# Mutations in a minibinder against alkyl hydroperoxide reductase

The target was alkyl hydroperoxide reductase from Paenibacillus alba.

Target sequence: MKSQLIKDTGPEKGEEILTQTFRSYDGNDIELNFASNGATLICLSLYCSHCVDLLPQISVIREQSGLEVYLFIDGDKEDLVELSEYFQWDFSLILLSIDQMFSCFQVSHHPFVIVVDGYGIVKSKGIIYNAEDFIKLTQMTEVV

Starting 64-residue minibinder: QFEEIFRRFRPFFPDPEDLYRFFRFIYRRLYYRRAGRGRNRRIFEYYRYRFEAAEEYLRRFRRQ

This is the structural model for those sequences.
């Protein structure tokens, strides 16, 4: 298996992210909803220190962008319960494995962010390590 | 050590004690549940060092 060095990751800018349903970490159905003005999809792994370092900044990213957040985490259900309790997150939190992140979103690098508009069209995507990186990522979308 | 880490987190944790509490939460949660074994060992050790660095830094300023 010698093809693991993939340069492209995540969906292409301009690609549509289709509405789909996920199982929330607590067992409820979550449907992706972009109708208000888009969303930020964030893919993390708890086995990646950069991802764990980003955890306290997710609420800041949400507040700075004004977009709803869908947070996908590779880890254990019990970890997500404890994280949600610690941070008091009120946005969607979904347990999703690394393989599922690749199947659903073509994401293979973490921490990874996808910003979509109200039609689900990818406006920005890429790796971030902090909220400042997120701001830079979204500013690059405006310079087309 | 800790000063460099704190500088990177300062916009989000302006009080170093809050950053210490975050590192403590991560370290204790991951270590306690998994005993720092298997594929989680590296990240447990990473946050153990951060927790210990923060503790030492705060001890110096609080005259513990």

All structures and all effects on binding were computed predictions, and none was measured.

Trial 1. Per the model, binding after P11R moved neither up nor down relative to the starting design, which remained the baseline. Pro11 lay in a binder loop and had no consistent contact with the target. Arginine found none either, which probably explains why such a different side chain mattered so little.

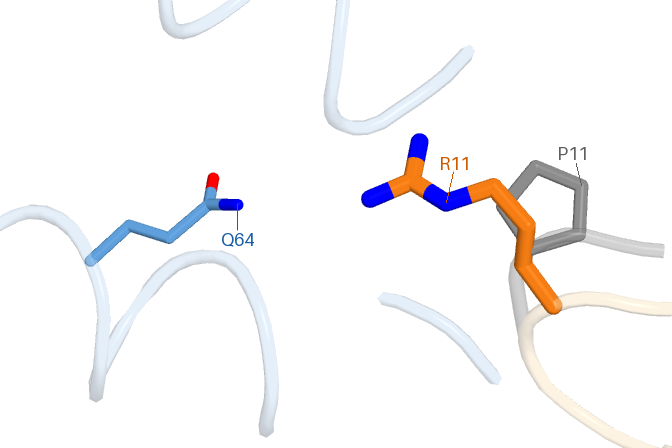
P11R is shown with target Gln64, with the old side chain in gray, the new one in orange and the target residue in blue. Dashes in these pictures mark polar contacts in a single prediction; the discussion ignores those that don't recur across predictions.

Trial 2. Introduced into this binder, F22R was a major setback for predicted binding and was discarded. Phe22, on binder helix 2, had rested against a hydrophobic patch formed by target Val52, Pro56 and Phe87. With arginine there, the binder could not be placed reliably on the target, plausibly because burying a charge against nonpolar side chains is costly.

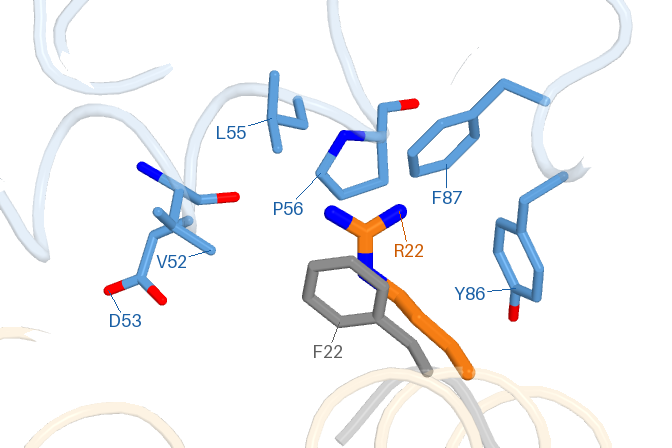
F22R is overlaid on the earlier pose, with target Val52, Asp53, Leu55, Pro56, Tyr86 and Phe87.

Trial 3. The likely effect of F13Y was that binding got neither stronger nor weaker, so the baseline stood. At this position in the binder loop, both phenylalanine and tyrosine lay against target Pro56. The added hydroxyl appeared to be tolerated without contributing anything.

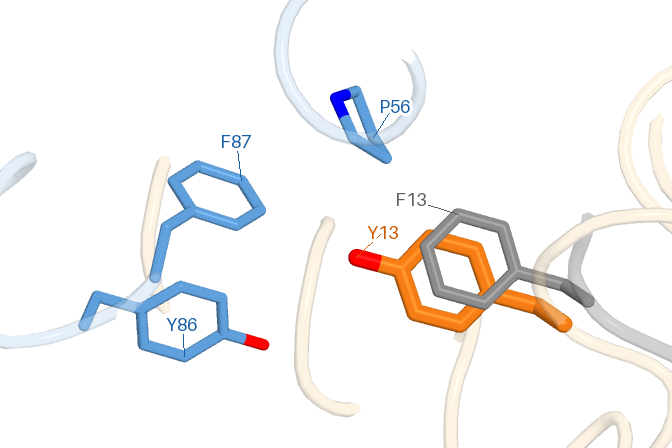
F13Y is shown with target Pro56, Tyr86 and Phe87.

Trial 4. The R33F variant seemed, in the model, to bind far less strongly than the baseline and was dropped. Arg33 on binder helix 2 had only grazed target Glu82, yet the variant had no dependable binding position. A positive side chain may suit this acidic part of the target better than an aromatic ring, but so light a contact did not explain the size of the loss.

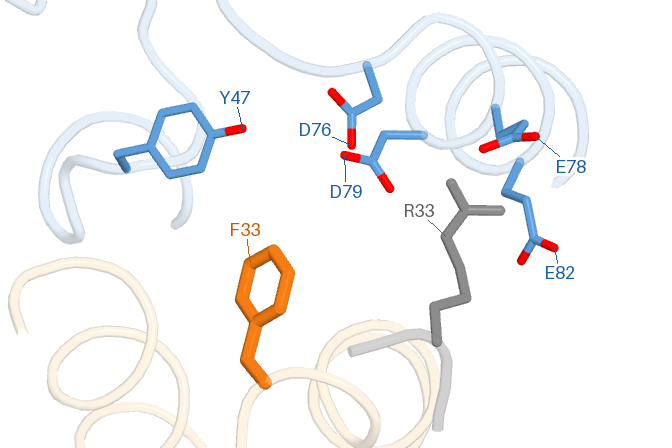
R33F is overlaid on the earlier pose, with target Tyr47, Asp76, Glu78, Asp79 and Glu82.

Trial 5. Incorporating Y46L was predicted to boost affinity, and the variant became the baseline. Tyr46 on binder helix 3 had packed against target Ser49 and hydrogen-bonded to target Asp53, whereas leucine merely brushed Ser49. Binder Tyr47 also lost its hydrogen bonds to the backbone of those target residues. The gain thus came despite lost contacts and was not explained by them.

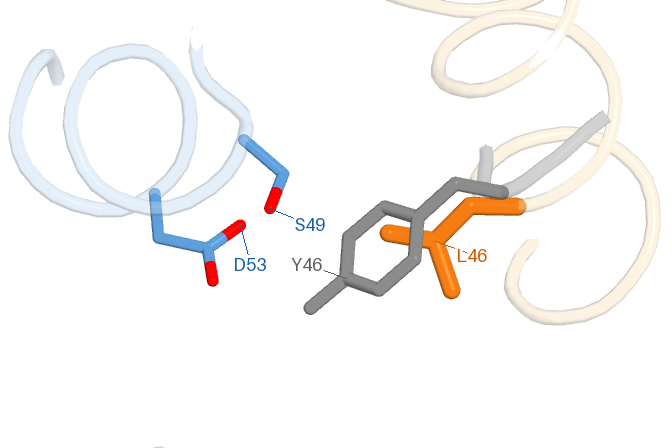
Y46L is shown with target Ser49 and Asp53.

Trial 6. For the binder carrying Y47K, modelled association was strongly disfavored relative to the baseline, which was retained. Binder Tyr47, on helix 3, had leaned on target Val52 and hydrogen-bonded to target Asp53; the lysine variant gave no trustworthy complex. Although lysine could in principle pair with aspartate, it apparently could not replace the combination of a ring and a hydroxyl.

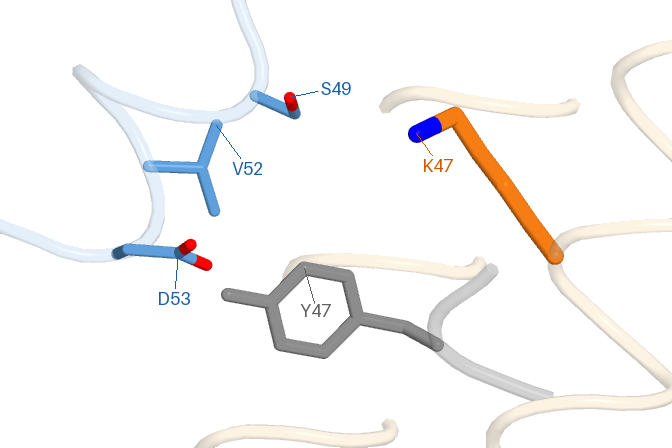
Y47K is overlaid on the earlier pose, with target Ser49, Val52 and Asp53.

Trial 7. Per the model, binding after N40Y stayed about level with the baseline, and the mutation was not adopted. Asn40 on binder helix 3 had sat against target Tyr47. The new tyrosine kept that contact and added a hydrogen bond to the same residue, to no evident benefit.

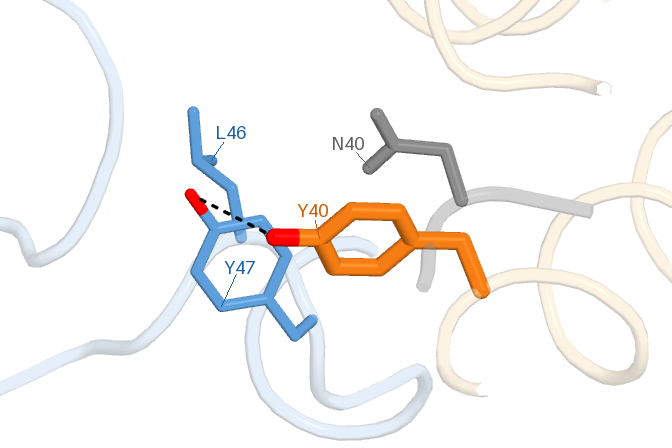
N40Y is shown with target Leu46 and Tyr47.

Trial 8. Introduced into this binder, R34K was an improvement for predicted binding and was carried forward. Arg34 on binder helix 2 had formed salt bridges with target Asp76 and Asp79 and packed against the latter. Lysine kept the bridge to Asp79. It preserved a positive charge facing acidic residues, but the contacts did not reveal why it outperformed arginine.

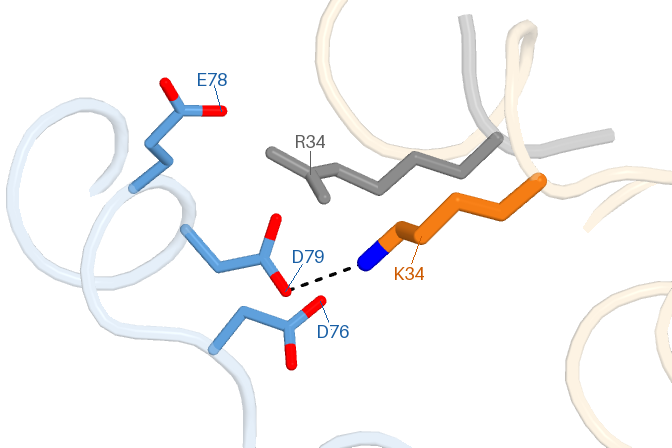
R34K is shown with target Asp76, Glu78 and Asp79.

Trial 9. The likely effect of N40Y, now tested alongside binder Lys34, was that binding got weaker, so Asn40 stayed. As in trial 7, tyrosine preserved the packing against target Tyr47 and added a hydrogen bond to it. Only R34K distinguished the two backgrounds, suggesting that the two binder positions influenced each other in a way these contacts did not show.

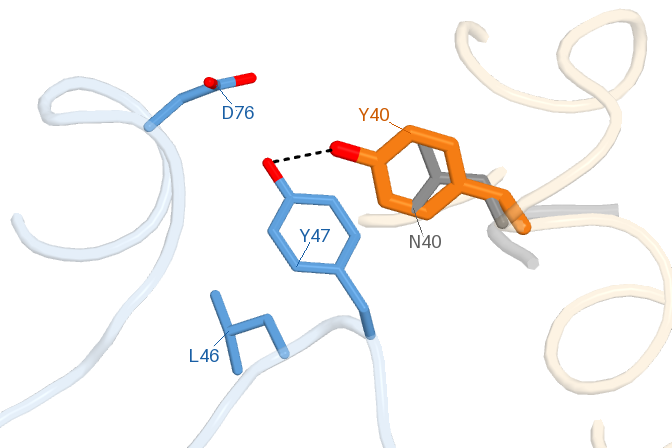
N40Y is shown with target Leu46, Tyr47 and Asp76.

Trial 10. The F13G variant seemed, by the prediction, to bind more strongly than the baseline and replaced it. Binder Phe13 had lain against target Pro56, while glycine only skimmed target Gln57. However, binder Pro14 now met Pro56, and binder Phe12 left Gln57 and gained target Glu132 and Ile135. Removing the ring and adding backbone flexibility may have let the neighboring loop residues settle more favorably.

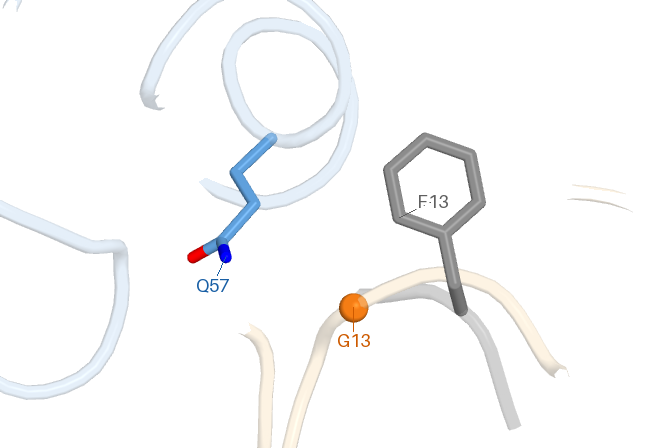
F13G is shown with target Gln57, with the old binder overlaid on the new pose.

Trial 11. Incorporating F9Q was predicted to reduce affinity sharply, and the baseline was unchanged. Phe9 on binder helix 1 had packed against target Asp53 and Pro56. Glutamine made only glancing contact with target Asp53 and Gln57, and binder Ile43 lost its contact with target Val52. A flexible polar side chain presumably could not supply the broad packing surface of the ring.

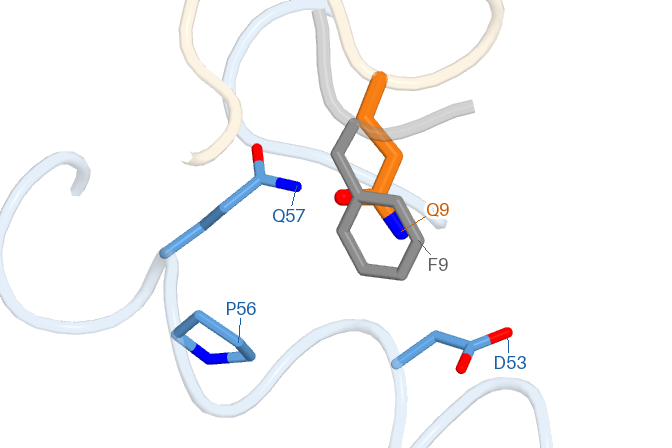
F9Q is shown with target Asp53, Pro56 and Gln57.

Trial 12. For the binder carrying P11R on the updated background, computed association was disfavored relative to the baseline, and proline was kept. Binder Pro11 now lightly touched target Glu132, and arginine formed a salt bridge with it. Target Gln57 also gained packing from binder Phe9 and a hydrogen bond from the backbone of binder Gly13. These additions did not explain the loss. Since the mutation was neutral in trial 1, proline's rigidity may have mattered more once the loop contained glycine.

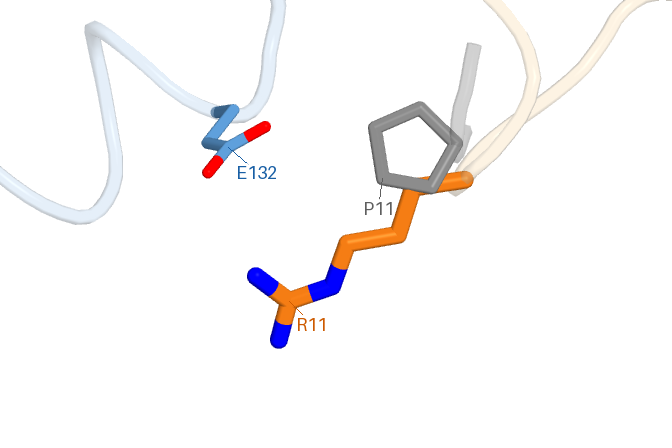
P11R is shown with target Glu132.

Trial 13. Per the model, binding after F12M moved neither up nor down, and the baseline stood. Phe12 in the binder loop had covered target Val60, Ala131, Glu132 and Ile135. Methionine exchanged Glu132 for target Gln64 and kept the rest, suggesting that this largely nonpolar patch accepted a sizeable hydrophobic side chain with or without a ring.

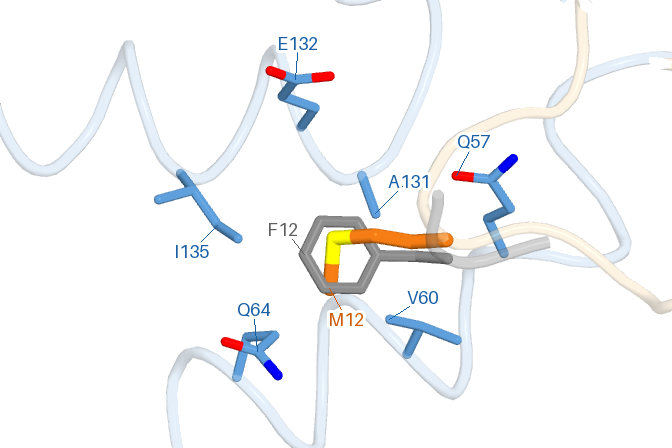
F12M is shown with target Gln57, Val60, Gln64, Ala131, Glu132 and Ile135.

Trial 14. Introduced into this binder, R21F was a severe setback for modelled binding and was rejected. Arg21 on binder helix 2 had hydrogen-bonded through its backbone to target Tyr86, and the variant could not be positioned with confidence. Phenylalanine has the same backbone groups, so this contact alone did not account for the result.

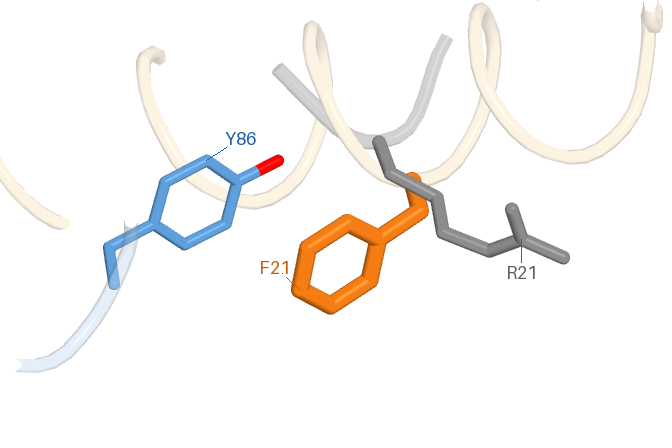
R21F is overlaid on the earlier pose, with target Tyr86.

Trial 15. The expected effect of I26K was that binding got much weaker, and the mutation was set aside. Ile26 on binder helix 2 had pressed against target Val52, whereas lysine left the binding arrangement uncertain. As with F22R, the probable cause was a charge introduced into the hydrophobic cluster around that valine.

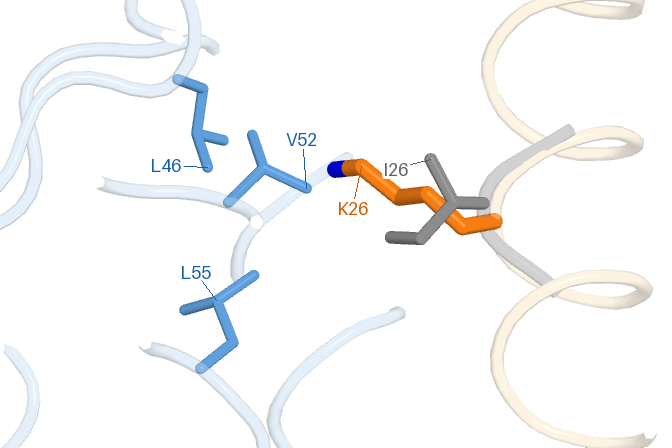
I26K is overlaid on the earlier pose, with target Leu46, Val52 and Leu55.

Trial 16. The K34M variant seemed, in the model, to bind far less strongly than the baseline and was not kept. In the current baseline, binder Lys34 formed salt bridges with target Asp76 and Asp79. Methionine, similar in size but uncharged, yielded no reliable complex. Taken with the arginine and lysine results, this pointed to a need for positive charge here.

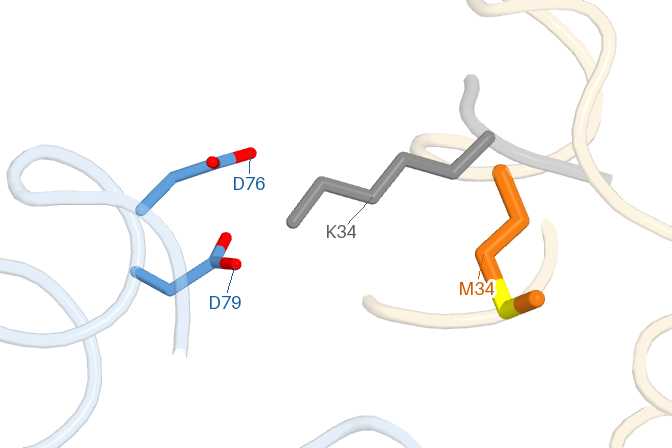
K34M is overlaid on the earlier pose, with target Asp76 and Asp79.

Trial 17. Incorporating Y31Q was predicted to reduce affinity, so tyrosine remained. Tyr31 on binder helix 2 had packed against target Leu46 and Val52 and hydrogen-bonded to the backbone of that leucine. Glutamine made no lasting contact, perhaps because it lacked the reach and nonpolar surface. A new backbone hydrogen bond from binder Phe9 to target Gln57 and a salt bridge from binder Arg33 to target Asp79 did not compensate.

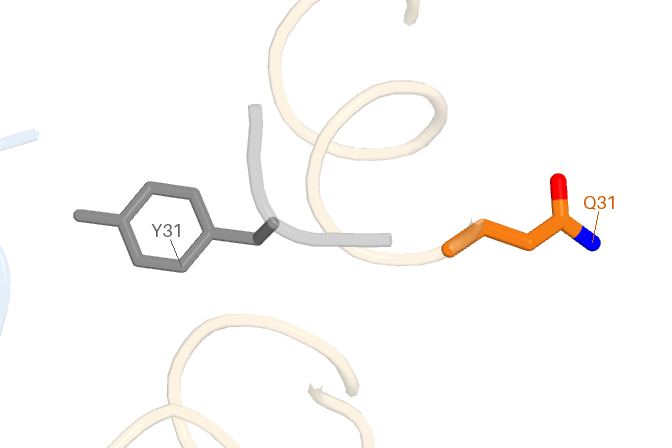
Y31Q is shown with the old binder overlaid on the new pose and no target residue near enough to draw.

Trial 18. For the binder carrying L46Y, predicted association was disfavored relative to the baseline, and leucine was retained. Restoring tyrosine on binder helix 3 turned a light touch on target Ser49 into full packing. Binder Tyr47 regained its hydrogen bond to the Ser49 backbone, and binder Arg39 formed a salt bridge with target Asp74, but binder Ile43 lost contact with target Val52. The outcome agreed with trial 5, although the contacts again offered no clear reason to prefer leucine.

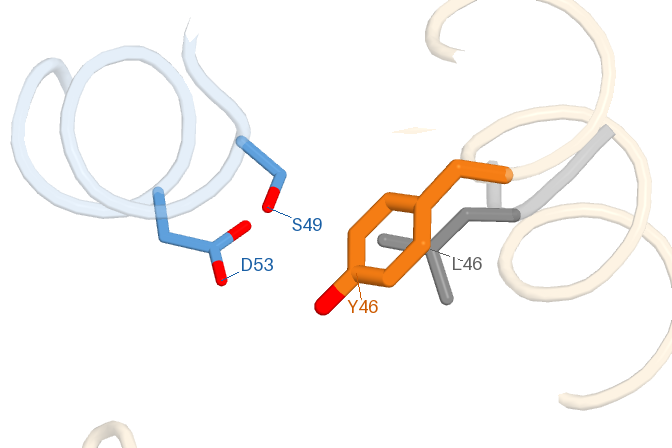
L46Y is shown with target Ser49 and Asp53.

Trial 19. Per the model, binding after L30H moved steeply downward, and the baseline was kept. Leu30 on binder helix 2 had nestled against target Asp79, Glu82 and Leu83, while histidine held no stable contact. The hydrogen bonds from binder Arg21 to target Tyr86 and from binder Tyr31 to target Leu46 also disappeared, as did the salt bridge from binder Lys34 to target Asp79. The polar ring may have fitted poorly and unseated much of the helix.

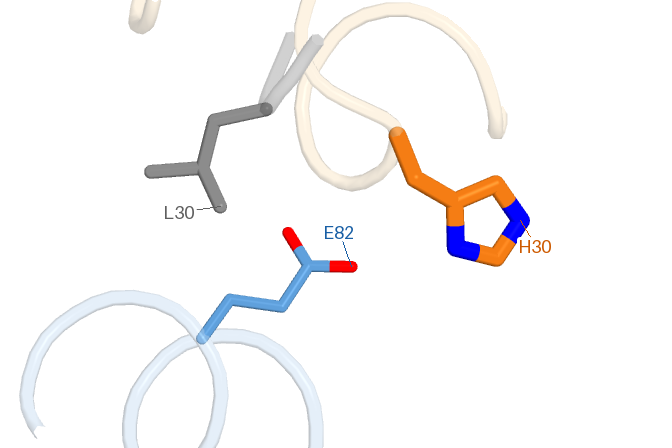
L30H is shown with target Glu82, with the old binder overlaid on the new pose.

The best design was the one reached in trial 10, combining Y46L, R34K and F13G. It was predicted to bind far better than the starting design, and its interface was modelled with confidence.

Final sequence: QFEEIFRRFRPFGPDPEDLYRFFRFIYRRLYYRKAGRGRNRRIFELYRYRFEAAEEYLRRFRRQ

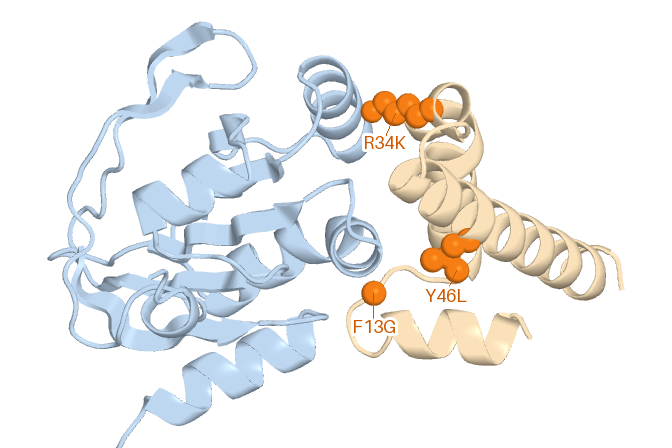
The whole final complex is shown with the target in pale blue, the binder in pale orange and the side chains that differ from the start as orange spheres.

Overall, the predictions favored a binder that covered target Val52, Pro56 and their neighbors with hydrophobic or aromatic side chains. Binder Phe9, Phe22 and Ile26 supplied this packing, while binder Tyr31 and Tyr47 combined it with hydrogen bonds to the target's Leu46 backbone and Asp53, respectively. Toward the target's acidic stretch, the predictions favored leucine at binder position 30 and a positive charge at 34, with lysine ahead of arginine. Binder Phe25, Arg29, Arg39, Ile43 and Arg50 also contacted the target, but their preferences were not tested.

In the binder loop, phenylalanine and methionine served about equally at position 12, glycine was preferred at 13, and proline was preferred to arginine at 11 in the improved design. On binder helix 3, leucine was favored over tyrosine at 46, and tyrosine offered no advantage at 40. The predictions argued against placing charged or polar replacements at the main packing positions, removing the charge at 34, or exchanging binder Arg21 or Arg33 for phenylalanine. Added hydrogen bonds and salt bridges did not by themselves signal stronger predicted binding; the favored designs kept the hydrophobic cluster and the charge pairing with target Asp79 intact.